Client: The target is a bacterial Fur family transcriptional regulator.

Target sequence: MINYTDELRRHNLKATPQRLAISNALHSCGHINIDTLYELMLKKFASISLATIYKNVHLMLENSYIQEVKIPQSKTVYELTKTYHSHLVCTKCGEVEDIKLNMKPILSEVNSNSSFEISKTDVVLSGTCKNCQ

Starting minibinder sequence: SKKEFLKRVANKLLKKYPDPATQKRIKKIFSFFGFFLRLEDEFEELDEDEIVKLAEKVLEATEGDEELENNEDAFLDKVLEIYKEFIRKRNQ

Computed backbone of the complex, before any changes:
Amino acid sequence: MINYTDELRRHNLKATPQRLAISNALHSCGHINIDTLYELMLKKFASISLATIYKNVHLMLENSYIQEVKIPQSKTVYELTKTYHSHLVCTKCGEVEDIKLNMKPILSEVNSNSSFEISKTDVVLSGTCKNCQ
Amino acid sequence: SKKEFLKRVANKLLKKYPDPATQKRIKKIFSFFGFFLRLEDEFEELDEDEIVKLAEKVLEATEGDEELENNEDAFLDKVLEIYKEFIRKRNQ
């Protein structure tokens, strides 16, 4: 079990038992929607409310502790914020796979054509996973 | 922006219901709708009339309920319950 106390505090979040459990659920699943997260949390906290899950996920998003991954025609999933990475989405089964792309050539092209300071990149690639080929 | 849209809809409801206790509940409901803008994919698709209907369902379901007035988590749980049922019926 990974201790997320310092990471939560680095994102201006108090390290509560529920937030630590949410952090570990996100780590174990990689990508999870809010309803599935609630089901997992009920196994650890029998009295936890859906309201508590919504409040914590909202705060974690606001403090960039987690990120949302929008999936076409599917429920949004959430992941712990990591070093930059991109996502592969299977259009047949909905599996989400992380991929680390070299963004330097893309950002260099943007910098050559724009004076914007890029603060965030979001890349999602749709295709067919190995299991659905 | 969608946040500005929600503020305008909330203001319409605040004008419709001048009672201070009801206005307090309207403000709480719309603060939770702010959560839904980001956390609920289908909430963004609701038009003004649908948001008003949803809010009025919550007002009716919570009227006179002292426990819900004193417990923010219970109130949000009720809002979520009503929202999910509203969306389920909308999709049929």

Consultant: The structures and binding outcomes here are all predictions, with no experimental measurements behind them.

Client: I'm worried that mutating the binder's Phe36 to Trp, Asp73 to Glu and Leu76 to Ile might wreck binding. Should I be?

Consultant: Yes, binding is predicted to worsen greatly. Originally, Phe36 in helix 2 rests on target Tyr54. In helix 6, Asp73 forms a salt bridge with target Lys55, and Leu76 touches that lysine and target Ala51. The mutant cannot be placed reliably, so no single mutation can be blamed.

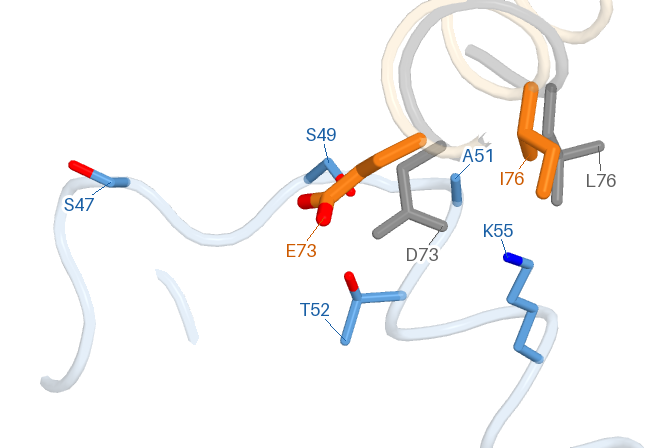
Asp73 to Glu and Leu76 to Ile are overlaid on the starting pose, with old side chains gray, new ones orange, and target residues including Ala51, Thr52 and Lys55 blue. Here and below, any dashes link polar atoms that lie close in one sampled model; a bond that most other predictions lack is treated as absent in the text.

Client: Does Arg38 to Asp, with Glu40 to Asp and Leu76 to Arg, reduce affinity?

Consultant: Yes, predicted affinity falls sharply, and the binding mode becomes uncertain. Arg38 in helix 2 normally pairs with target Glu68, while the loop residue Glu40 hydrogen-bonds to target Tyr54. Repulsion is plausible, with Asp38 near target Glu68 and Arg76 near target Lys55.

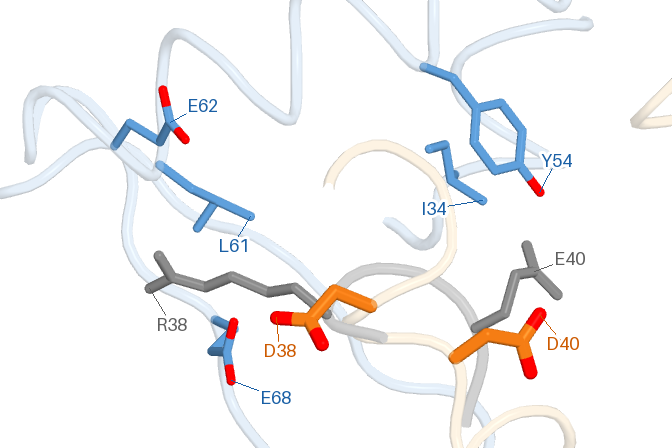
Arg38 to Asp and Glu40 to Asp are overlaid on the starting pose near target Tyr54 and Glu68.

Client: Tell me whether Glu72 to Asp leaves binding better or worse than the baseline, our best design so far.

Consultant: Neither; predicted binding is about equal. Glu72 in helix 6 forms a salt bridge with target Lys55, which the shorter aspartate only grazes. That bridge appears dispensable. The starting design remains the baseline.

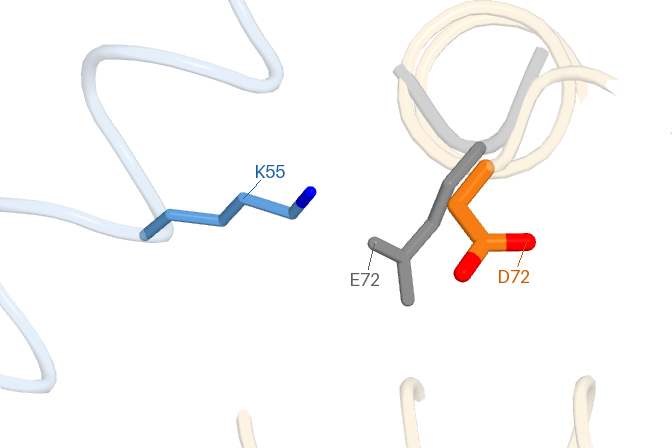
Glu72 to Asp appears beside target Lys55.

Client: Would Glu72 to Pro, Asp73 to Glu and Lys84 to Leu make a stronger or weaker candidate?

Consultant: Much weaker, the predictions suggest, with no dependable placement. Leucine cannot reproduce the salt bridge to target Asp35 or hydrogen bond to target Tyr54 that Lys84 makes from helix 6. Proline may also disturb that helix.

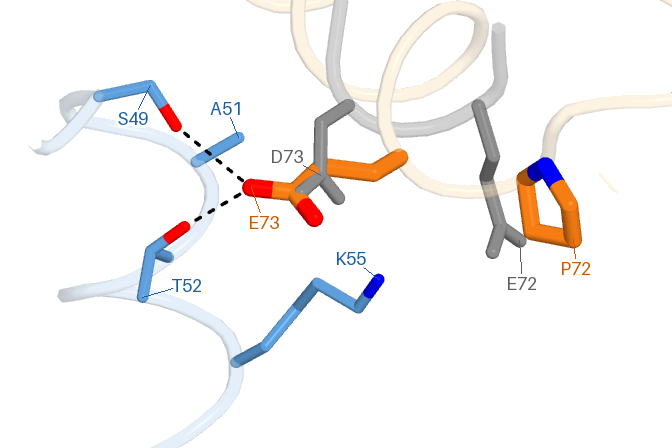
Glu72 to Pro and Asp73 to Glu appear with target Thr52 and Lys55.

Client: Classify Leu39 to Tyr, Glu40 to Asp and Asp73 to Arg together: enhancing, neutral or detrimental?

Consultant: Strongly detrimental to predicted affinity. Leu39 in helix 2 nestles among target Tyr54, His58 and Tyr78, where tyrosine may be too large. Arg73 would also face the positive target Lys55. Both are inferences, as the mutant has no trustworthy pose.

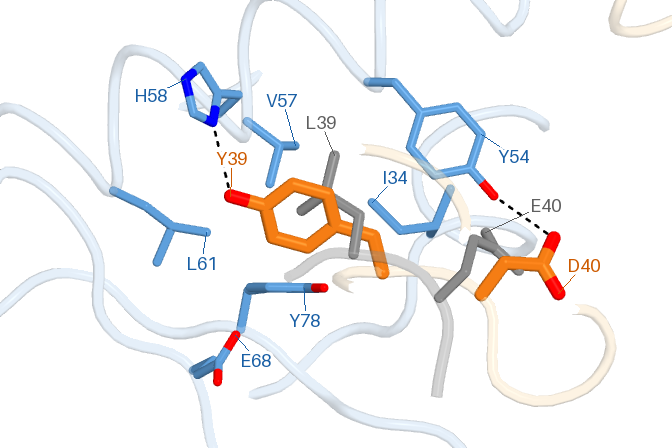
Leu39 to Tyr and Glu40 to Asp appear with target Tyr54, His58 and Tyr78.

Client: Do Asp41 to Asn, Asp77 to Ala and Lys84 to Tyr cost us anything?

Consultant: Yes, a great deal of predicted binding. Asp41 in helix 3 hydrogen-bonds to target Thr76, and Asp77 in helix 6 to the backbone of target Leu50 and Ala51. The new contacts are uncertain, but alanine's side chain cannot hydrogen-bond, and tyrosine offers no charge for target Asp35.

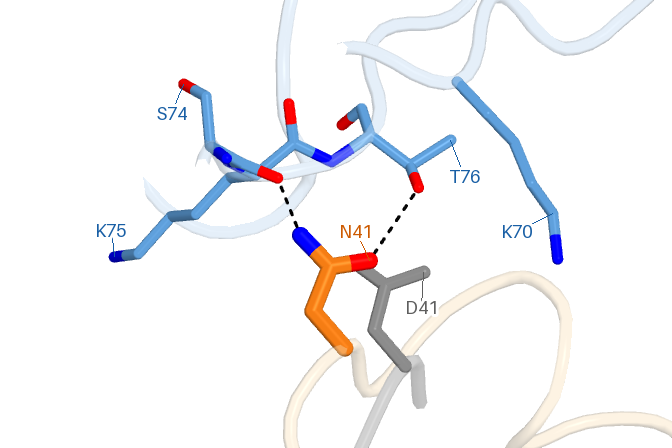
Asp41 to Asn appears with target Lys70 and Thr76.

Client: Should I worry that Leu80 to Phe might wreck binding?

Consultant: Yes, binding is predicted to be far worse. Leu80 in helix 6 lies against target Leu50 and Tyr54, and this mutation alone leaves no convincing complex. Both side chains are hydrophobic, so the ring's size or shape is the likely problem.

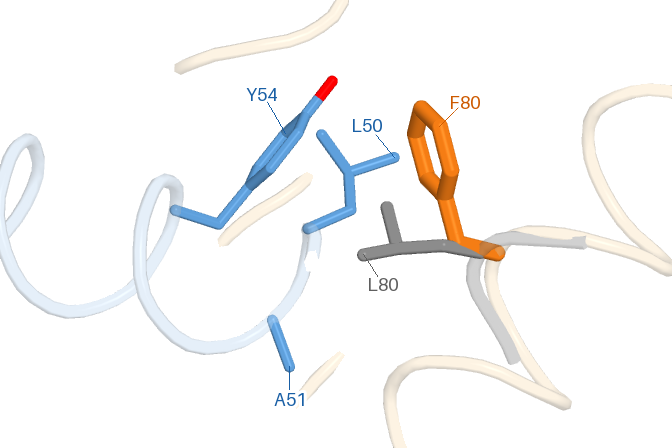
Leu80 to Phe appears with target Leu50, Ala51 and Tyr54.

Client: Do Phe32 to Tyr, Phe35 to Ile and Glu67 to Ala reduce affinity?

Consultant: No, predicted affinity increases, and this becomes the baseline. Ile35 in helix 2 keeps phenylalanine's contact with target His58. Binder Arg38 now reaches His58 too, and Leu39 reaches target Val57, while Glu72 loses its salt bridge. The smaller isoleucine may let the helix settle closer. Positions 32 and 67, in helices 2 and 5, make no lasting target contact before or after, but could contribute indirectly.

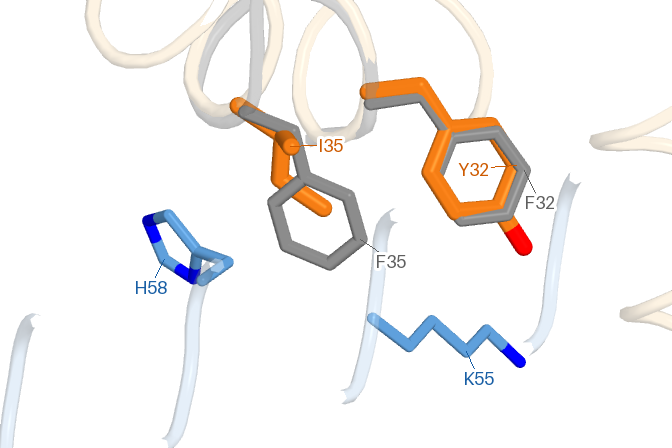
Phe35 to Ile and Phe32 to Tyr appear with target Lys55 and His58.

Client: Do Leu39 to Gln, Glu40 to Asp and Asp77 to Asn leave binding better or worse than this baseline?

Consultant: Far worse in the predictions, with no clear docking position. Glutamine puts a polar group where Leu39 meets target Tyr54, Val57, His58 and Tyr78. The other mutations may weaken hydrogen bonds to target Tyr54 and the Ala51 backbone.

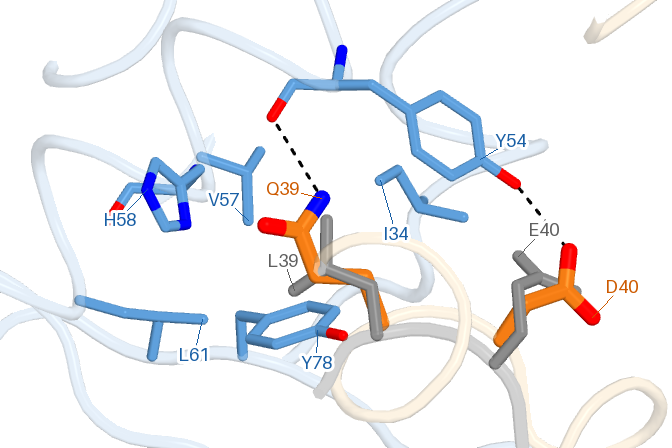
Leu39 to Gln and Glu40 to Asp appear with target Tyr54, Val57 and His58.

Client: Would Leu39 to Tyr alone be a stronger or weaker candidate?

Consultant: It is predicted to be much weaker. Leucine's packing around target Val57 gives way to an unresolved interface. This isolates position 39 and suggests that its niche cannot accommodate a large ring with a polar tip.

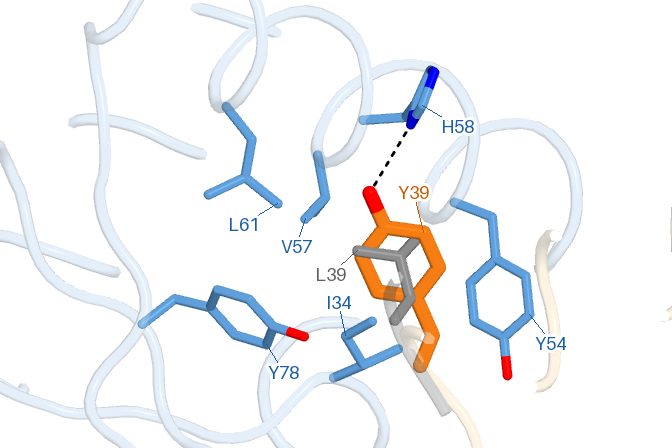
Leu39 to Tyr appears with target Tyr54, Val57, His58 and Tyr78.

Client: How would you classify Glu4 to Arg, Phe36 to Leu and Leu76 to Phe: enhancing, neutral or detrimental?

Consultant: Enhancing, as modelled, so all three carry forward. Phe76 keeps target Ala51 and Lys55 and adds Tyr54, which binder Leu36 still touches. Binder Ile35 also gains Tyr54, Asp73 hydrogen-bonds to target Thr52, and Leu80 reaches target Ala51, though Arg38 leaves target Leu61. Position 4 in helix 1 has no stable target contact either way. Fuller packing around the tyrosine may explain the gain, but the credit cannot be divided.

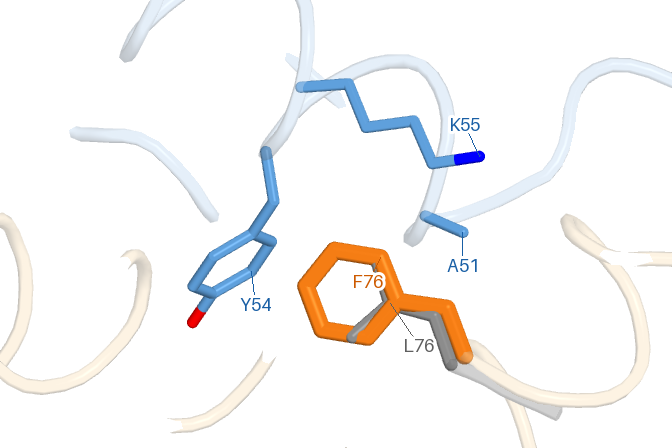
Leu76 to Phe appears with target Ala51, Tyr54 and Lys55.

Client: Does Lys84 to Arg cost us anything?

Consultant: No, it gains predicted binding and joins the baseline. By this stage Lys84 only pairs with target Asp35. Arginine keeps that salt bridge and restores the hydrogen bond to target Tyr54, probably because its broad guanidinium group can span both partners.

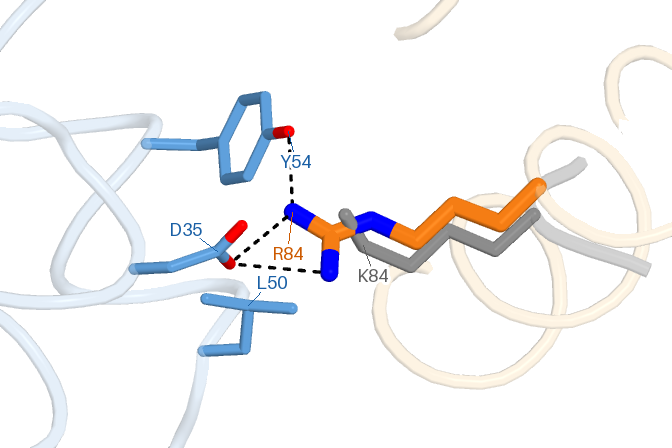
Lys84 to Arg appears with target Asp35, Leu50 and Tyr54.

Client: I'm worried about Arg38 to Leu, Glu40 to Asn and Leu80 to Arg. Should I be?

Consultant: Yes, expected binding drops steeply, leaving no reliable pose. Leu38 cannot form the salt bridge to target Glu68, Asn40 may fall short of target Tyr54, and Arg80 would bring charge into the hydrophobic contact with target Leu50.

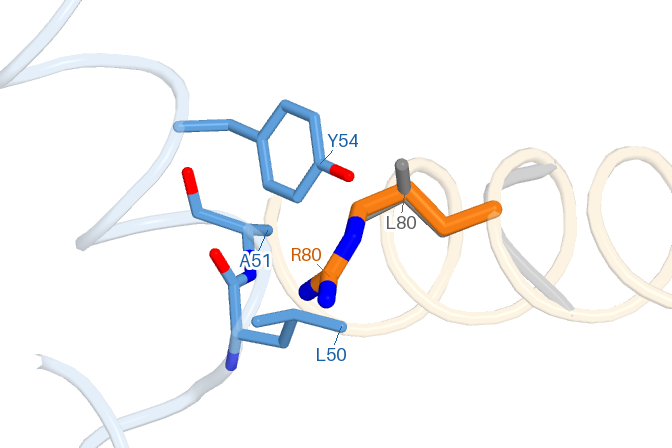
Leu80 to Arg is overlaid on the baseline pose near target Leu50, Ala51 and Tyr54.

Client: Do Leu39 to Val, Asp77 to Glu and Leu80 to Phe reduce affinity?

Consultant: Yes, computed affinity decreases greatly. Val39 and Phe80 keep their packing partners, and Glu77 shifts its hydrogen bond from the backbone of target Ala51 to that of Leu50. Contacts even form with target Leu61, Glu62, Thr76 and Tyr78. However, binder Arg84 loses target Asp35 and Tyr54, and Phe76 loses target Lys55. Those helix 6 losses may outweigh the additions.

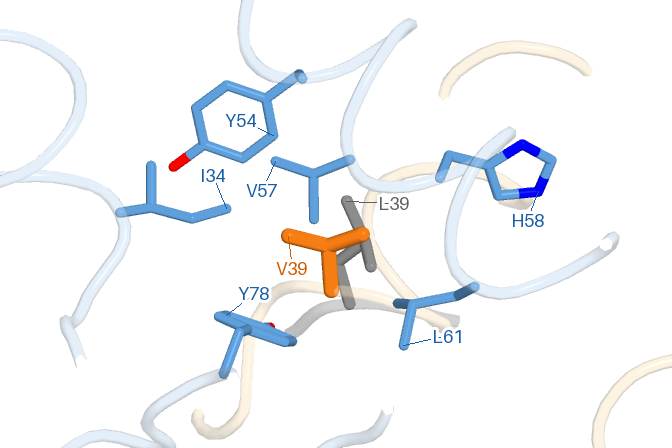
Leu39 to Val appears with target Tyr54, Val57, His58 and Tyr78.

Client: Tell me whether Ile35 to Ser, Glu40 to Met and Asp77 to Gln leave binding better or worse.

Consultant: Far worse, as predicted binding goes, and the placement is doubtful. Serine probably gives up packing against target Tyr54 and His58, methionine lacks the oxygens that bond to that tyrosine, and glutamine may suit the target's Ala51 backbone less well than a short acid.

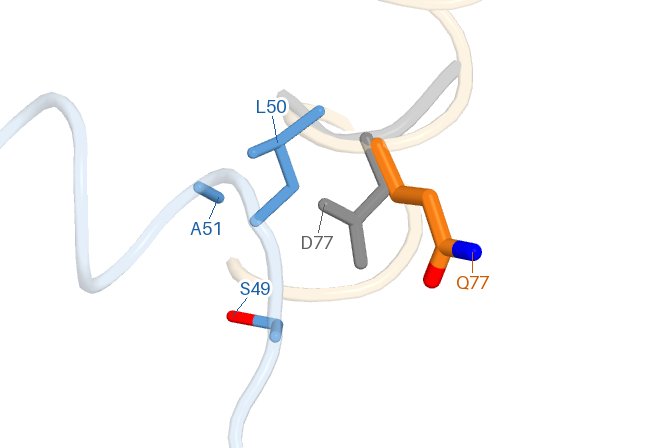
Asp77 to Gln is overlaid on the baseline pose near target Ser49, Leu50 and Ala51.

Client: Would Glu40 to His, Asp41 to Asn and Arg84 to Glu give a stronger or weaker candidate?

Consultant: A much weaker one is predicted. His40 preserves the contacts with target Tyr54, but Asn41 loses the baseline's salt bridge to target Lys70. Glu84 abandons target Asp35 and Tyr54 and merely brushes Leu50. The lost charge pairs are a likely cause.

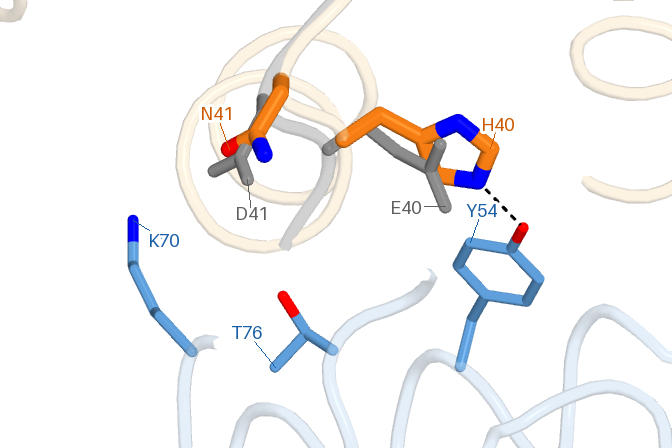
Asp41 to Asn and Glu40 to His appear with target Tyr54, Lys70 and Thr76.

Client: Is the combination of Glu40 to Gln, Leu80 to Phe and Arg84 to Lys enhancing, neutral or detrimental?

Consultant: Strongly detrimental, as modelled. Gln40 still hydrogen-bonds to target Tyr54 but no longer packs against it. Phe80 keeps its partners, yet Lys84 makes no lasting contact and Phe76 loses target Lys55. Added packing with target Leu61 and Tyr78 does not compensate. A ring at position 80 may unseat its helix 6 neighbours.

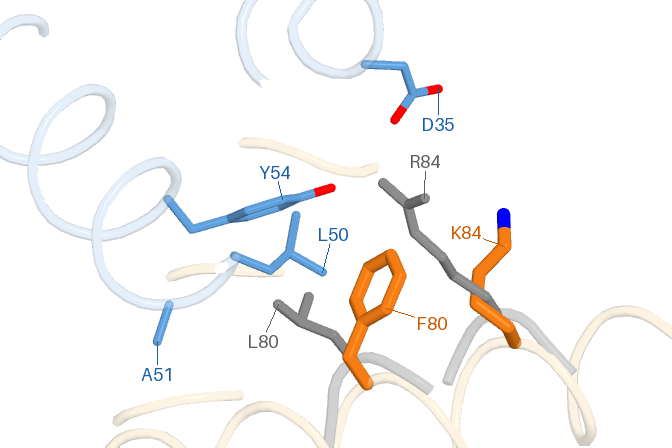
Leu80 to Phe and Arg84 to Lys appear with target Asp35, Leu50 and Tyr54.

Client: Does Arg38 to Met cost us anything?

Consultant: Yes, predicted binding is lost, though less severely. Methionine stays against target His58 and touches Glu62, but the salt bridge to target Glu68 disappears. This suggests that arginine's charge matters beyond its packing.

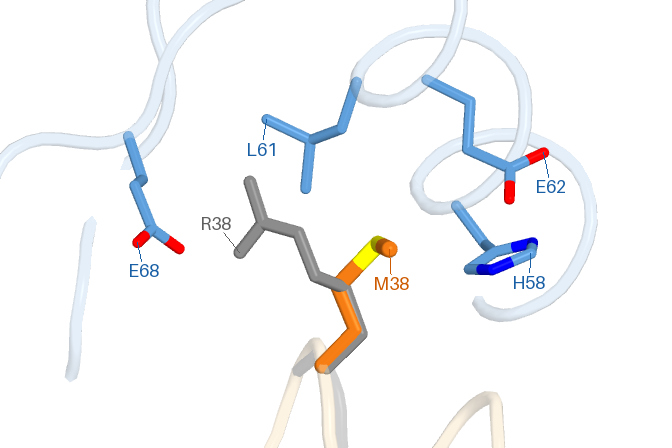
Arg38 to Met appears with target His58, Glu62 and Glu68.

Client: Which design comes out best?

Consultant: The one carrying Glu4 to Arg, Phe32 to Tyr, Phe35 to Ile, Phe36 to Leu, Glu67 to Ala, Leu76 to Phe and Lys84 to Arg. It is predicted to bind far better than the start, with a confidently modelled interface.

Final sequence: SKKRFLKRVANKLLKKYPDPATQKRIKKIFSYFGILLRLEDEFEELDEDEIVKLAEKVLEATEGDEALENNEDAFFDKVLEIYREFIRKRNQ

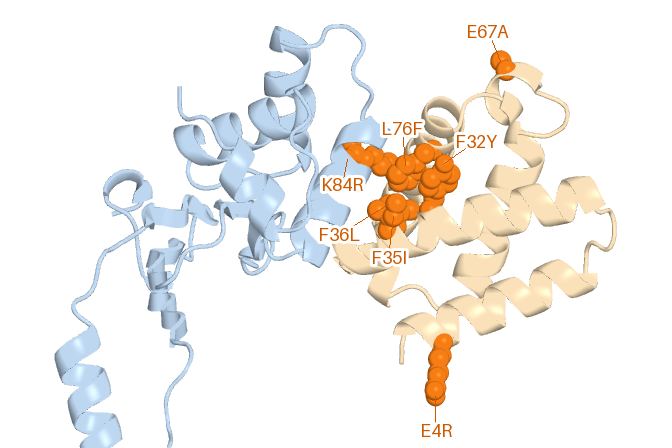
The final complex shows the target in pale blue, the binder in pale orange and the mutated side chains as orange spheres.

Client: What does this target want from a binder?

Consultant: The predictions favor hydrophobic packing around target Tyr54 from binder Ile35, Leu36, Leu39, Phe76 and Leu80, although the choices at 35, 36 and 76 are supported only in combinations. Around that patch they favor complementary charges: binder Arg38 with target Glu68, Asp41 with target Lys70, Asp73 with target Lys55, and Arg84 with target Asp35. Binder Glu40 and Arg84 hydrogen-bond to target Tyr54, and binder Asp77 to the target's Ala51 backbone.

Single mutants argue against tyrosine at 39, phenylalanine at 80 and uncharged methionine at 38, and for arginine over lysine at 84, while position 72 tolerates a shorter acid. Less directly, the combined mutants warn against putting polar side chains in the hydrophobic patch or removing or reversing the charges around it.